Engineer: The target is an archaeal RelE/ParE family toxin from a type II toxin-antitoxin system, with this sequence: MNYEVHLSSNAYSFLKRLEKGYRTRIIGKLEMLSREPYMKDVKKIAGRKESLFRVRVGPYRILYEVLEEKKVILVIKIDKRSRVYR

The starting binder is a nanobody: QVQLVESGGGLVQAGGSLRLSCAASRRADGLLTMAWFRQAPGKEREFVAKILWEIGSTTYGDSVKGRFTISRDNAEYLVYLQMDSLKPEDTAVYYCAADRALLFNDRPESYQYWGQGTQVTVSS

Folding the sequences together gives this model.
């Protein structure tokens, strides 16, 4: 029952530039989300669509949307916490 | 669009080794998951191994752990399957598969692109 994880071009480019340690940690978090996209340590984005969430990995935040009909997680942006919403 | 071409199949004695290669024709297409599956006569396709292309993270099916190794050559967009300690039950058509999503499951239905397969036969 895993969700497929798709990366926006922005998120993909960011992930490629990260040093290996954080890249591995972010992929591990995405794997956990693929099984439980609504797990306890994620936060729903206030004032946004019901399907928009964020989760932390060290100094980084992952902004993602859950497309429940297709069982897809769309990773919209990965950046340092102060930059994810820009 | 994406074309996958397997090579390296053949006949080998039990206990022997074989290396399969998979070449992807479109390195710029952002393939994120590449995998090997196999299908023995009368059976469903079985997950063998996968690699998350950009990261290098690998996963193996239980029946091949410790005997098979998936690897990649990023410069040539090649994925390899090194098969050691081969057994007659490894006899199958081996397929290379790929997808543009990160796939954290072992289901062949999740993969969009497939090669035509290469036969591996292990004699006792």
């Amino acid at each position: 029952m895993n969700y497929e994880v798709h990366l926006s071009s922005n998120a993909y480019s960011f992930l490629k530039r990260l040093e290996k340690g954080y890249r591995t940690r972010i992929i591990g978090k995405l794997e956990m989300l693929s099984r439980e996209p609504y797990m306890k340590d994620v936060k729903k984005i206030a004032g946004r669509k019901e399907s928009l969430f964020r989760v932390r990995v060290g100094p980084y935040r992952i902004l993602y949307e859950v497309l429940e009909e297709k069982k897809v997680i769309l990773v919209i942006k990965i950046d340092k916490r102060s930059r994810v919403y820009r | 669009q994406v074309q996958l071409v397997e090579s390296g199949g053949g006949l080998v004695q039990a206990g022997g080794s074989l290396r399969l290669s998979c070449a992807a024709s479109r390195r710029a297409d952002g393939l994120l998951t590449m995998a090997w599956f196999r299908q023995a006569p009368g059976k469903e396709r079985e997950f063998v191994a996968k690699i998350l292309w950009e990261i290098g993270s690998t996963t193996y099916g239980d029946s091949v752990k410790g005997r098979f190794t998936i690897s990649r050559d990023n410069a040539e967009y090649l994925v390899y399957l090194q098969m050691d300690s081969l057994k007659p039950e490894d006899t199958a058509v081996y397929y290379c598969a790929a997808d543009r999503a990160l796939l954290f499951n072992d289901r062949p239905e999740s993969y969009q692109y497939w090669g035509q397969g290469t036969q591996v036969t292990v004699s006792s």

How does it sit on the toxin?

Analyst: Every structure here is computed, and every effect comes from comparing predicted interfaces rather than from measurement. Numbering runs sequentially along each chain, without an antibody scheme.

In the binder's CDR3, A101, L102 and L103 lie along a target strand, against H6, V5 and E4 respectively, while F104 reaches from that strand to a helix. In CDR1, L32 rests on target L7 and Y12. In CDR2, E54 hydrogen-bonds to target Y12, and I55 leans on target R23 and I27. This design is our reference until a variant improves on it.

Engineer: Binder F104 touches target V5, L30, E31 and S34, with a backbone hydrogen bond to N2. What does F104I do?

Analyst: It is predicted to be strongly deleterious. No reliable pose emerges, so the new contacts are unknown. Isoleucine is still hydrophobic, which suggests that the ring's reach and flat shape matter.

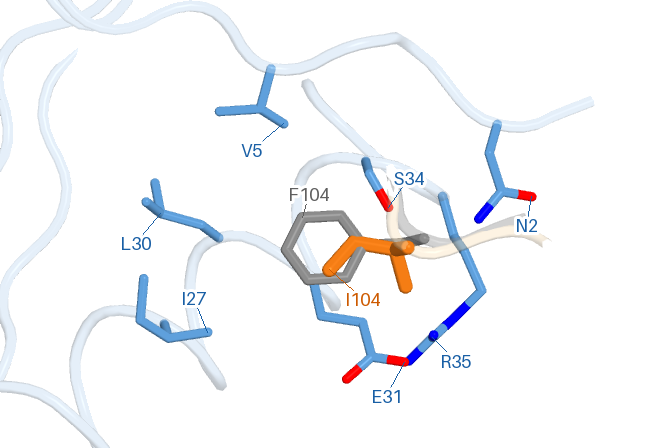
F104I laid onto the reference pose near target V5, L30, E31 and S34, with the old side chain gray, the new one orange and target residues blue. Here and below, any dashes link polar atoms that lie close in one sampled model; the description keeps to bonds found in a majority of the models.

Engineer: What about A101L/L102Y? The alanine touches target H6, and the leucine rests on target V5, their backbones hydrogen-bonded.

Analyst: The pair is predicted to be deleterious, and the binder cannot be placed with confidence. Larger side chains may crowd the strand, but neither mutation can be blamed alone.

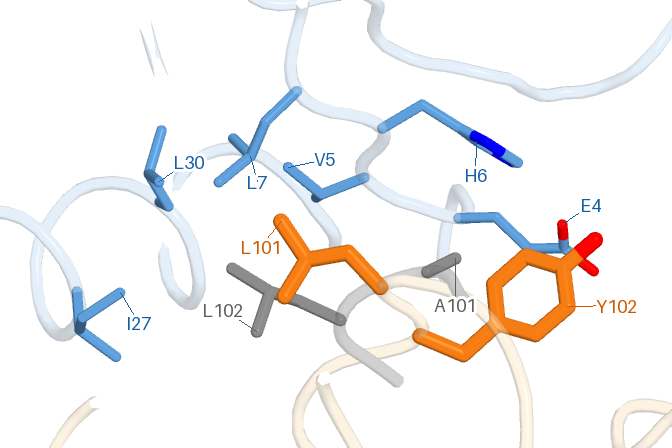
A101L/L102Y laid onto the reference pose beside target E4, V5, H6 and L7.

Engineer: And A101Y/L102I, at those same contacts with target H6 and V5?

Analyst: That is also predicted to be deleterious, with an uncertain pose. The tyrosine may be too bulky, or isoleucine's branch next to the backbone may fit poorly; this variant cannot separate the two.

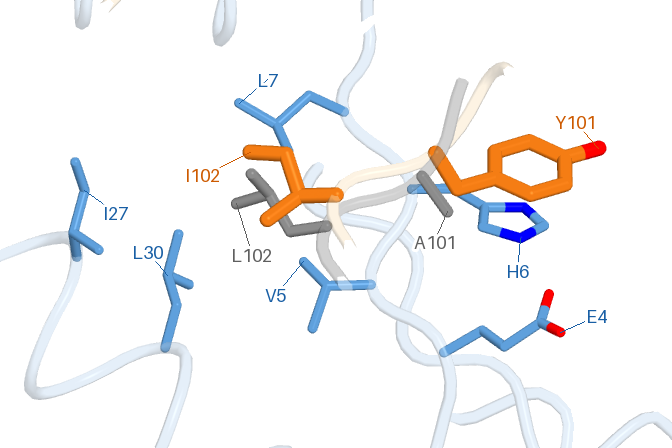
A101Y/L102I with target V5, H6, L7, I27 and L30.

Engineer: L102G/L103I changes the leucines lying on target V5 and E4. How does it fare?

Analyst: The predicted effect is deleterious. The binder shifts: G102 only grazes target V5 and H6, while I103 takes over the backbone bond to V5 and contacts V5 and L30. Binder A101 trades its contact with target H6 for a backbone bond to L7, binder R107 meets target E4 in a salt bridge, and binder F104 loses its bond to target N2. The loop seems to slip along the strand, and its new bonds apparently do not compensate.

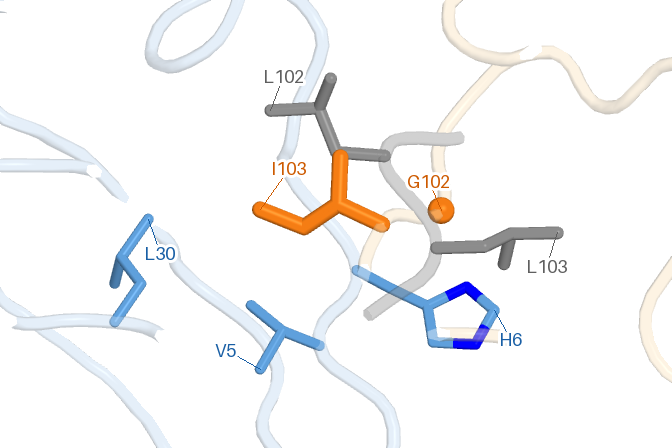
L102G/L103I near target V5, H6 and L30, with the old binder laid onto the new pose.

Engineer: F104R puts a positive charge where the ring meets target V5, L30, S34 and the acidic E31. What happens?

Analyst: It is predicted to be strongly deleterious. There is no dependable pose to inspect, but a charged group is probably a poor partner for the nonpolar V5 and L30, even with E31 nearby.

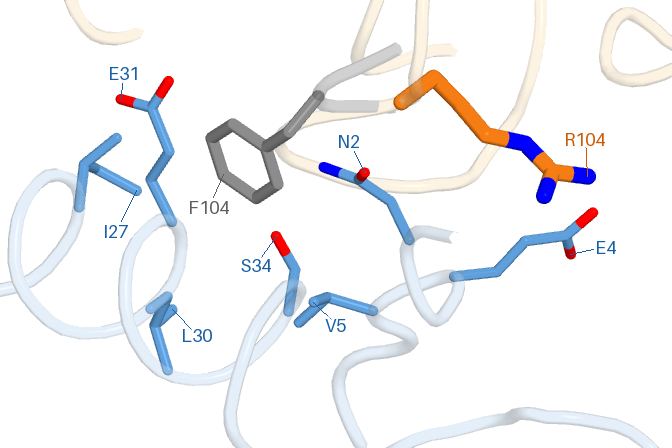
F104R laid onto the reference pose among target V5, L30, E31 and S34.

Engineer: What does L102W do on its own, where the leucine pairs with target V5?

Analyst: The prediction is deleterious. Tryptophan keeps the backbone bond and touches target V5, L7, L15, I27 and L30, while binder F104 adds contact with target N2. These wider contacts do not explain the loss, though so large a ring might fit only with strain.

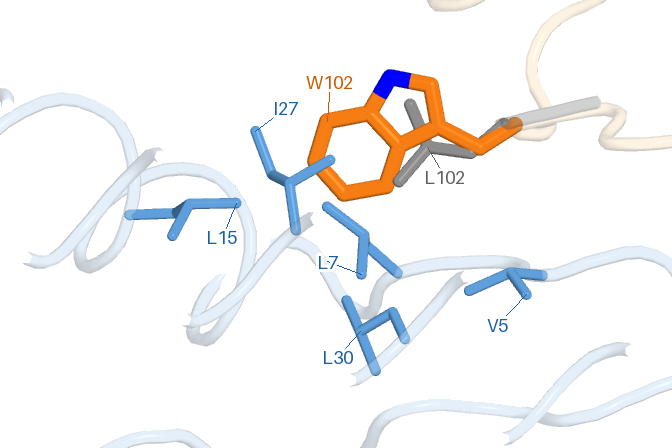
L102W with target V5, L7, L15, I27 and L30.

Engineer: And L102S, a small polar residue at that V5 contact?

Analyst: It too is predicted to be deleterious, and the pose becomes doubtful. Serine could make the same backbone bond, so leucine's nonpolar side chain probably contributes something of its own.

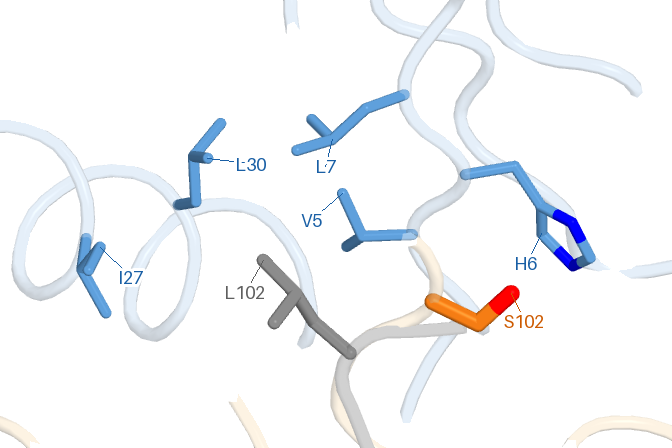
L102S with target V5, H6, L7, I27 and L30.

Engineer: F104Y adds a hydroxyl to the ring that sits against target V5, L30, E31 and S34. What is the effect?

Analyst: It is predicted to be deleterious, with no trustworthy placement. Being aromatic appears insufficient; the hydroxyl may lack room or be costly to bury.

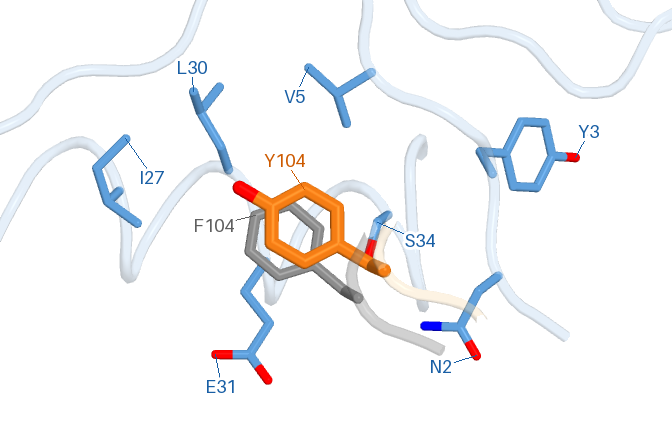
F104Y with target N2, V5, L30, E31 and S34.

Engineer: Binder D99, in CDR3, has no consistent contact with the target. What about D99S?

Analyst: This mutation is predicted to be beneficial, and the variant becomes the reference. Serine makes no consistent contact either, so the interface offers no explanation. Removing the charge might help the loop adopt a suitable shape.

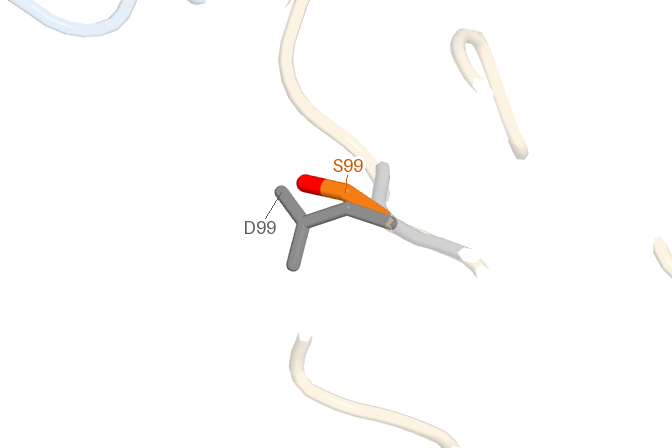
D99S, with no target residue close enough to be drawn.

Engineer: In this reference, binder F104 touches target V5, I27, L30, E31 and S34, and binder R107 just brushes target M1. How does F104Y/R107T compare?

Analyst: It is predicted to be strongly deleterious and leaves the pose unresolved. Tyrosine is unfavorable alone in the starting design and probably contributes here, but the share due to R107T is unknown.

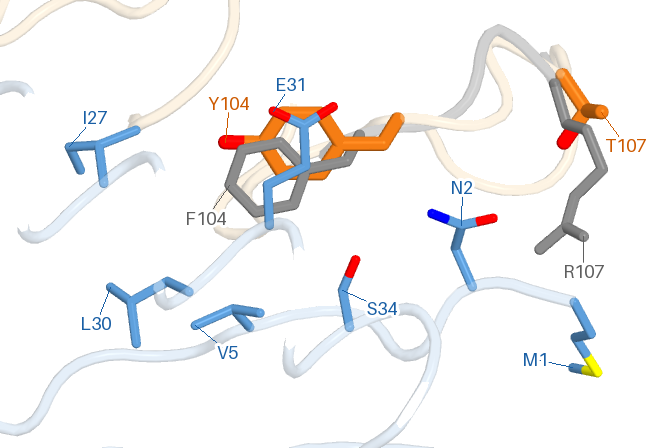
F104Y/R107T laid onto the reference pose near target M1, V5, L30 and E31.

Engineer: Neither S57 in CDR2 nor Q112 in CDR3 holds on to the target. What comes of S57R/Q112K?

Analyst: Together they are predicted to be beneficial, and both join D99S in the reference. R57 forms a salt bridge with target E31, K112 makes no lasting contact, and binder E54 loses its hydrogen bond and packing with target Y12. The new charge pair is a plausible cause, although the two mutations are not separated.

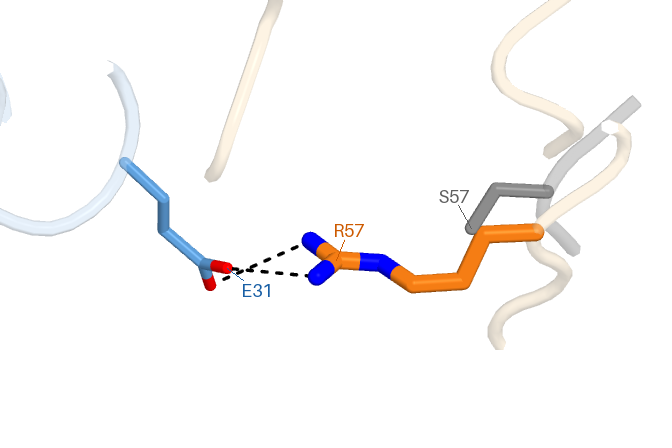
S57R with target E31.

Engineer: That leaves binder E54 with a backbone hydrogen bond to target R23. What does E54L do?

Analyst: The predicted effect is beneficial, so L54 is carried into the reference. The backbone bond remains, and leucine settles against target L15 and I27. A nonpolar side chain likely suits this hydrophobic patch on the helices better than a carboxylate does.

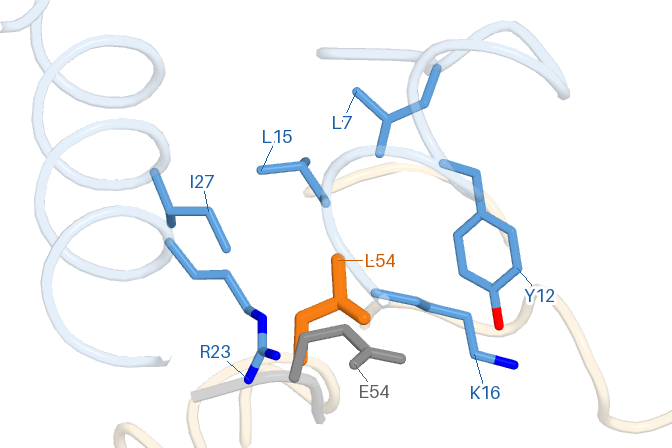
E54L with target Y12, L15, R23 and I27.

Engineer: How about A101Q, where the alanine rests on target H6?

Analyst: It is predicted to be strongly deleterious. Glutamine still touches H6 and adds a hydrogen bond to the backbone of target L7. Binder L102 gains contact with L7, but binder L103 comes off target E4. The longer side chain may disturb how the loop lies, which would also fit the paired variants with leucine or tyrosine at 101.

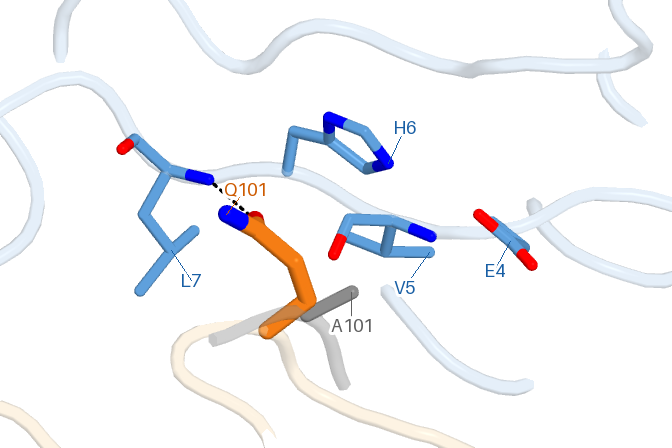
A101Q with target E4, V5, H6 and L7.

Engineer: L102F/L103F puts rings in place of the leucines on target V5 and E4. What follows?

Analyst: The prediction is strongly deleterious. F102 keeps the backbone bond and contacts target V5, L7, I27 and L30, whereas F103 hardly reaches E4. Binder D29 also gains contact with target Y12. Crowding at 102 or lost packing at 103 could be responsible.

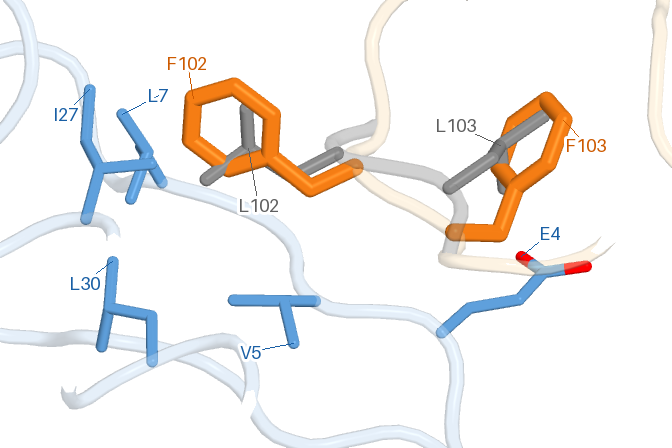
L102F/L103F with target E4, V5, L7, I27 and L30.

Engineer: What about F104K, replacing the ring that lies among target V5, I27, L30, E31 and S34?

Analyst: That variant is predicted to be deleterious. Lysine leaves those residues to lie against target E4 and form a salt bridge with it, while binder L102 picks up target I27. The charge pair apparently cannot repay the loss of the ring's packing.

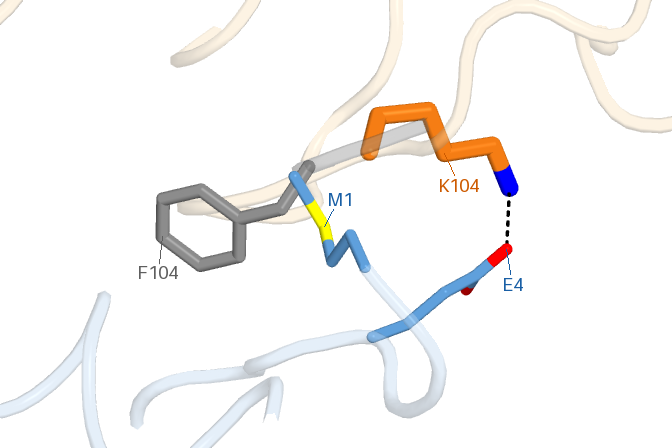
F104K near target M1 and E4, with the old binder laid onto the new pose.

Engineer: Binder L103 lies against the acidic target E4. How does L103R fare?

Analyst: It is predicted to be strongly deleterious. Arginine keeps that contact and adds a salt bridge to E4, and binder D29 gains contact with target Y12, so the contacts do not account for the result. One possibility is that pairing the charges returns less than it costs to strip their water and immobilize a flexible side chain.

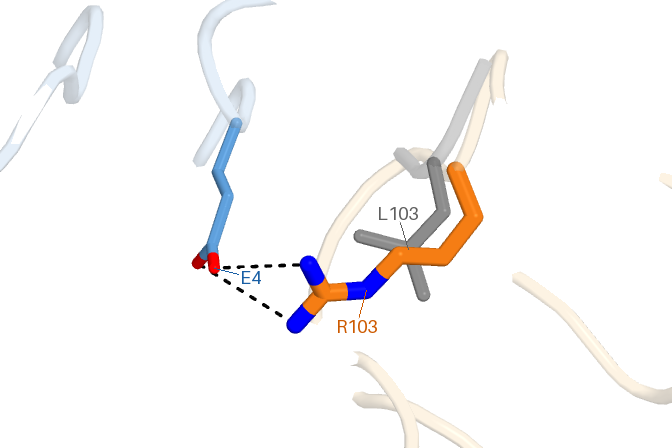
L103R with target E4.

Engineer: A28, in CDR1, has no persistent target contact. What does A28S change?

Analyst: It is predicted to be neutral, and the reference keeps alanine. Serine does not engage the target either, so this small change probably goes unfelt at the interface.

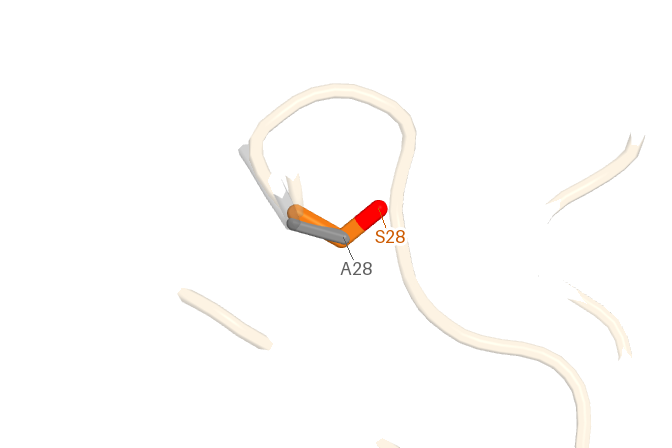
A28S, with no target residue near enough to be drawn.

Engineer: And R57K, at the binder's salt bridge to target E31?

Analyst: The predicted effect is neutral, so arginine stays. Lysine forms the same bridge, suggesting that either positive side chain can serve.

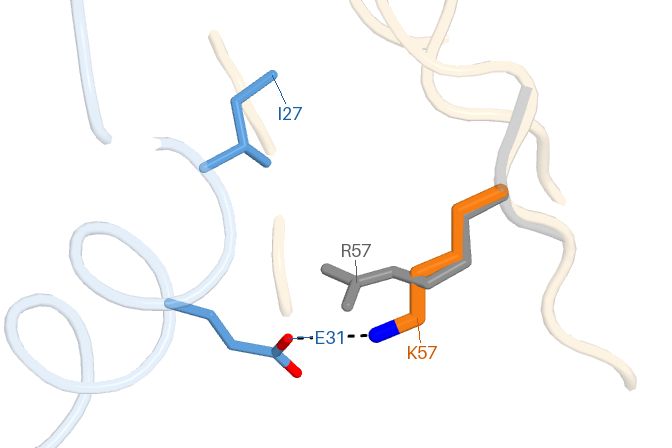
R57K with target I27 and E31.

Engineer: What does L103K do, in place of the leucine against target E4?

Analyst: It is predicted to be deleterious. Lysine makes a salt bridge with E4 but lacks leucine's packing. Taken with arginine, this suggests that a compact nonpolar side chain suits the position better than a long charged one.

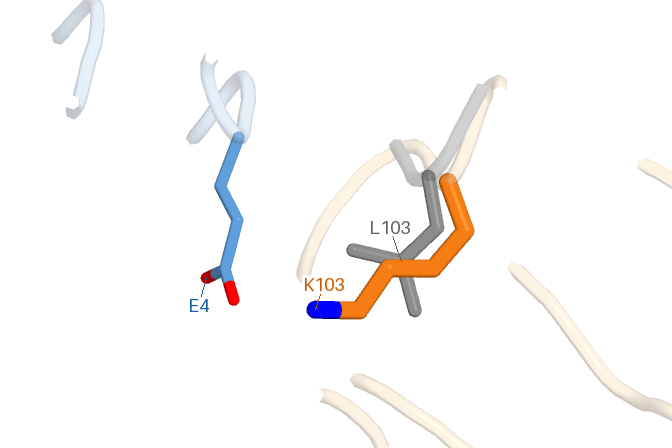
L103K with target E4.

Engineer: Which design comes out best overall?

Analyst: The one carrying E54L/S57R/D99S/Q112K: QVQLVESGGGLVQAGGSLRLSCAASRRADGLLTMAWFRQAPGKEREFVAKILWLIGRTTYGDSVKGRFTISRDNAEYLVYLQMDSLKPEDTAVYYCAASRALLFNDRPESYKYWGQGTQVTVSS

Together these mutations are predicted to be strongly beneficial relative to the start, and the interface is modelled with confidence. CDR3 still follows the target strand, and CDR2 meets the helices, with I55 on target R23, T24 and I27. In CDR1, D29 and the G30 backbone hydrogen-bond to target Y12, D29 forms a salt bridge with target K16, and L32 rests on target L7 and Y12.

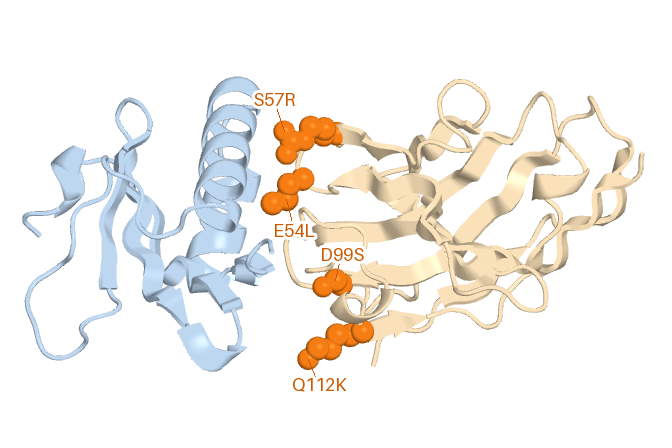
The whole final complex, with the target pale blue, the binder pale orange and the side chains that differ from the start as orange spheres.

Engineer: So what does this target want from a binder?

Analyst: The predictions favor a closely fitted, nonpolar CDR3: a small alanine at 101 against target H6, leucine at 102 with its backbone bonded to target V5, leucine at 103 against target E4, and phenylalanine at 104 between V5 and the helix bearing I27 and L30. In CDR2 they favor a hydrophobic residue at 54 for target L15 and I27, and probably arginine or lysine at 57 for target E31. Serine is preferred over aspartate at 99, for reasons the contacts do not reveal.

They argue against enlarging 101, making 102 much bulkier or small and polar, placing a positive charge at 103 or 104, and exchanging F104 even for tyrosine or isoleucine. Along that stretch of CDR3, extra contacts and new salt bridges are a poor guide to predicted binding.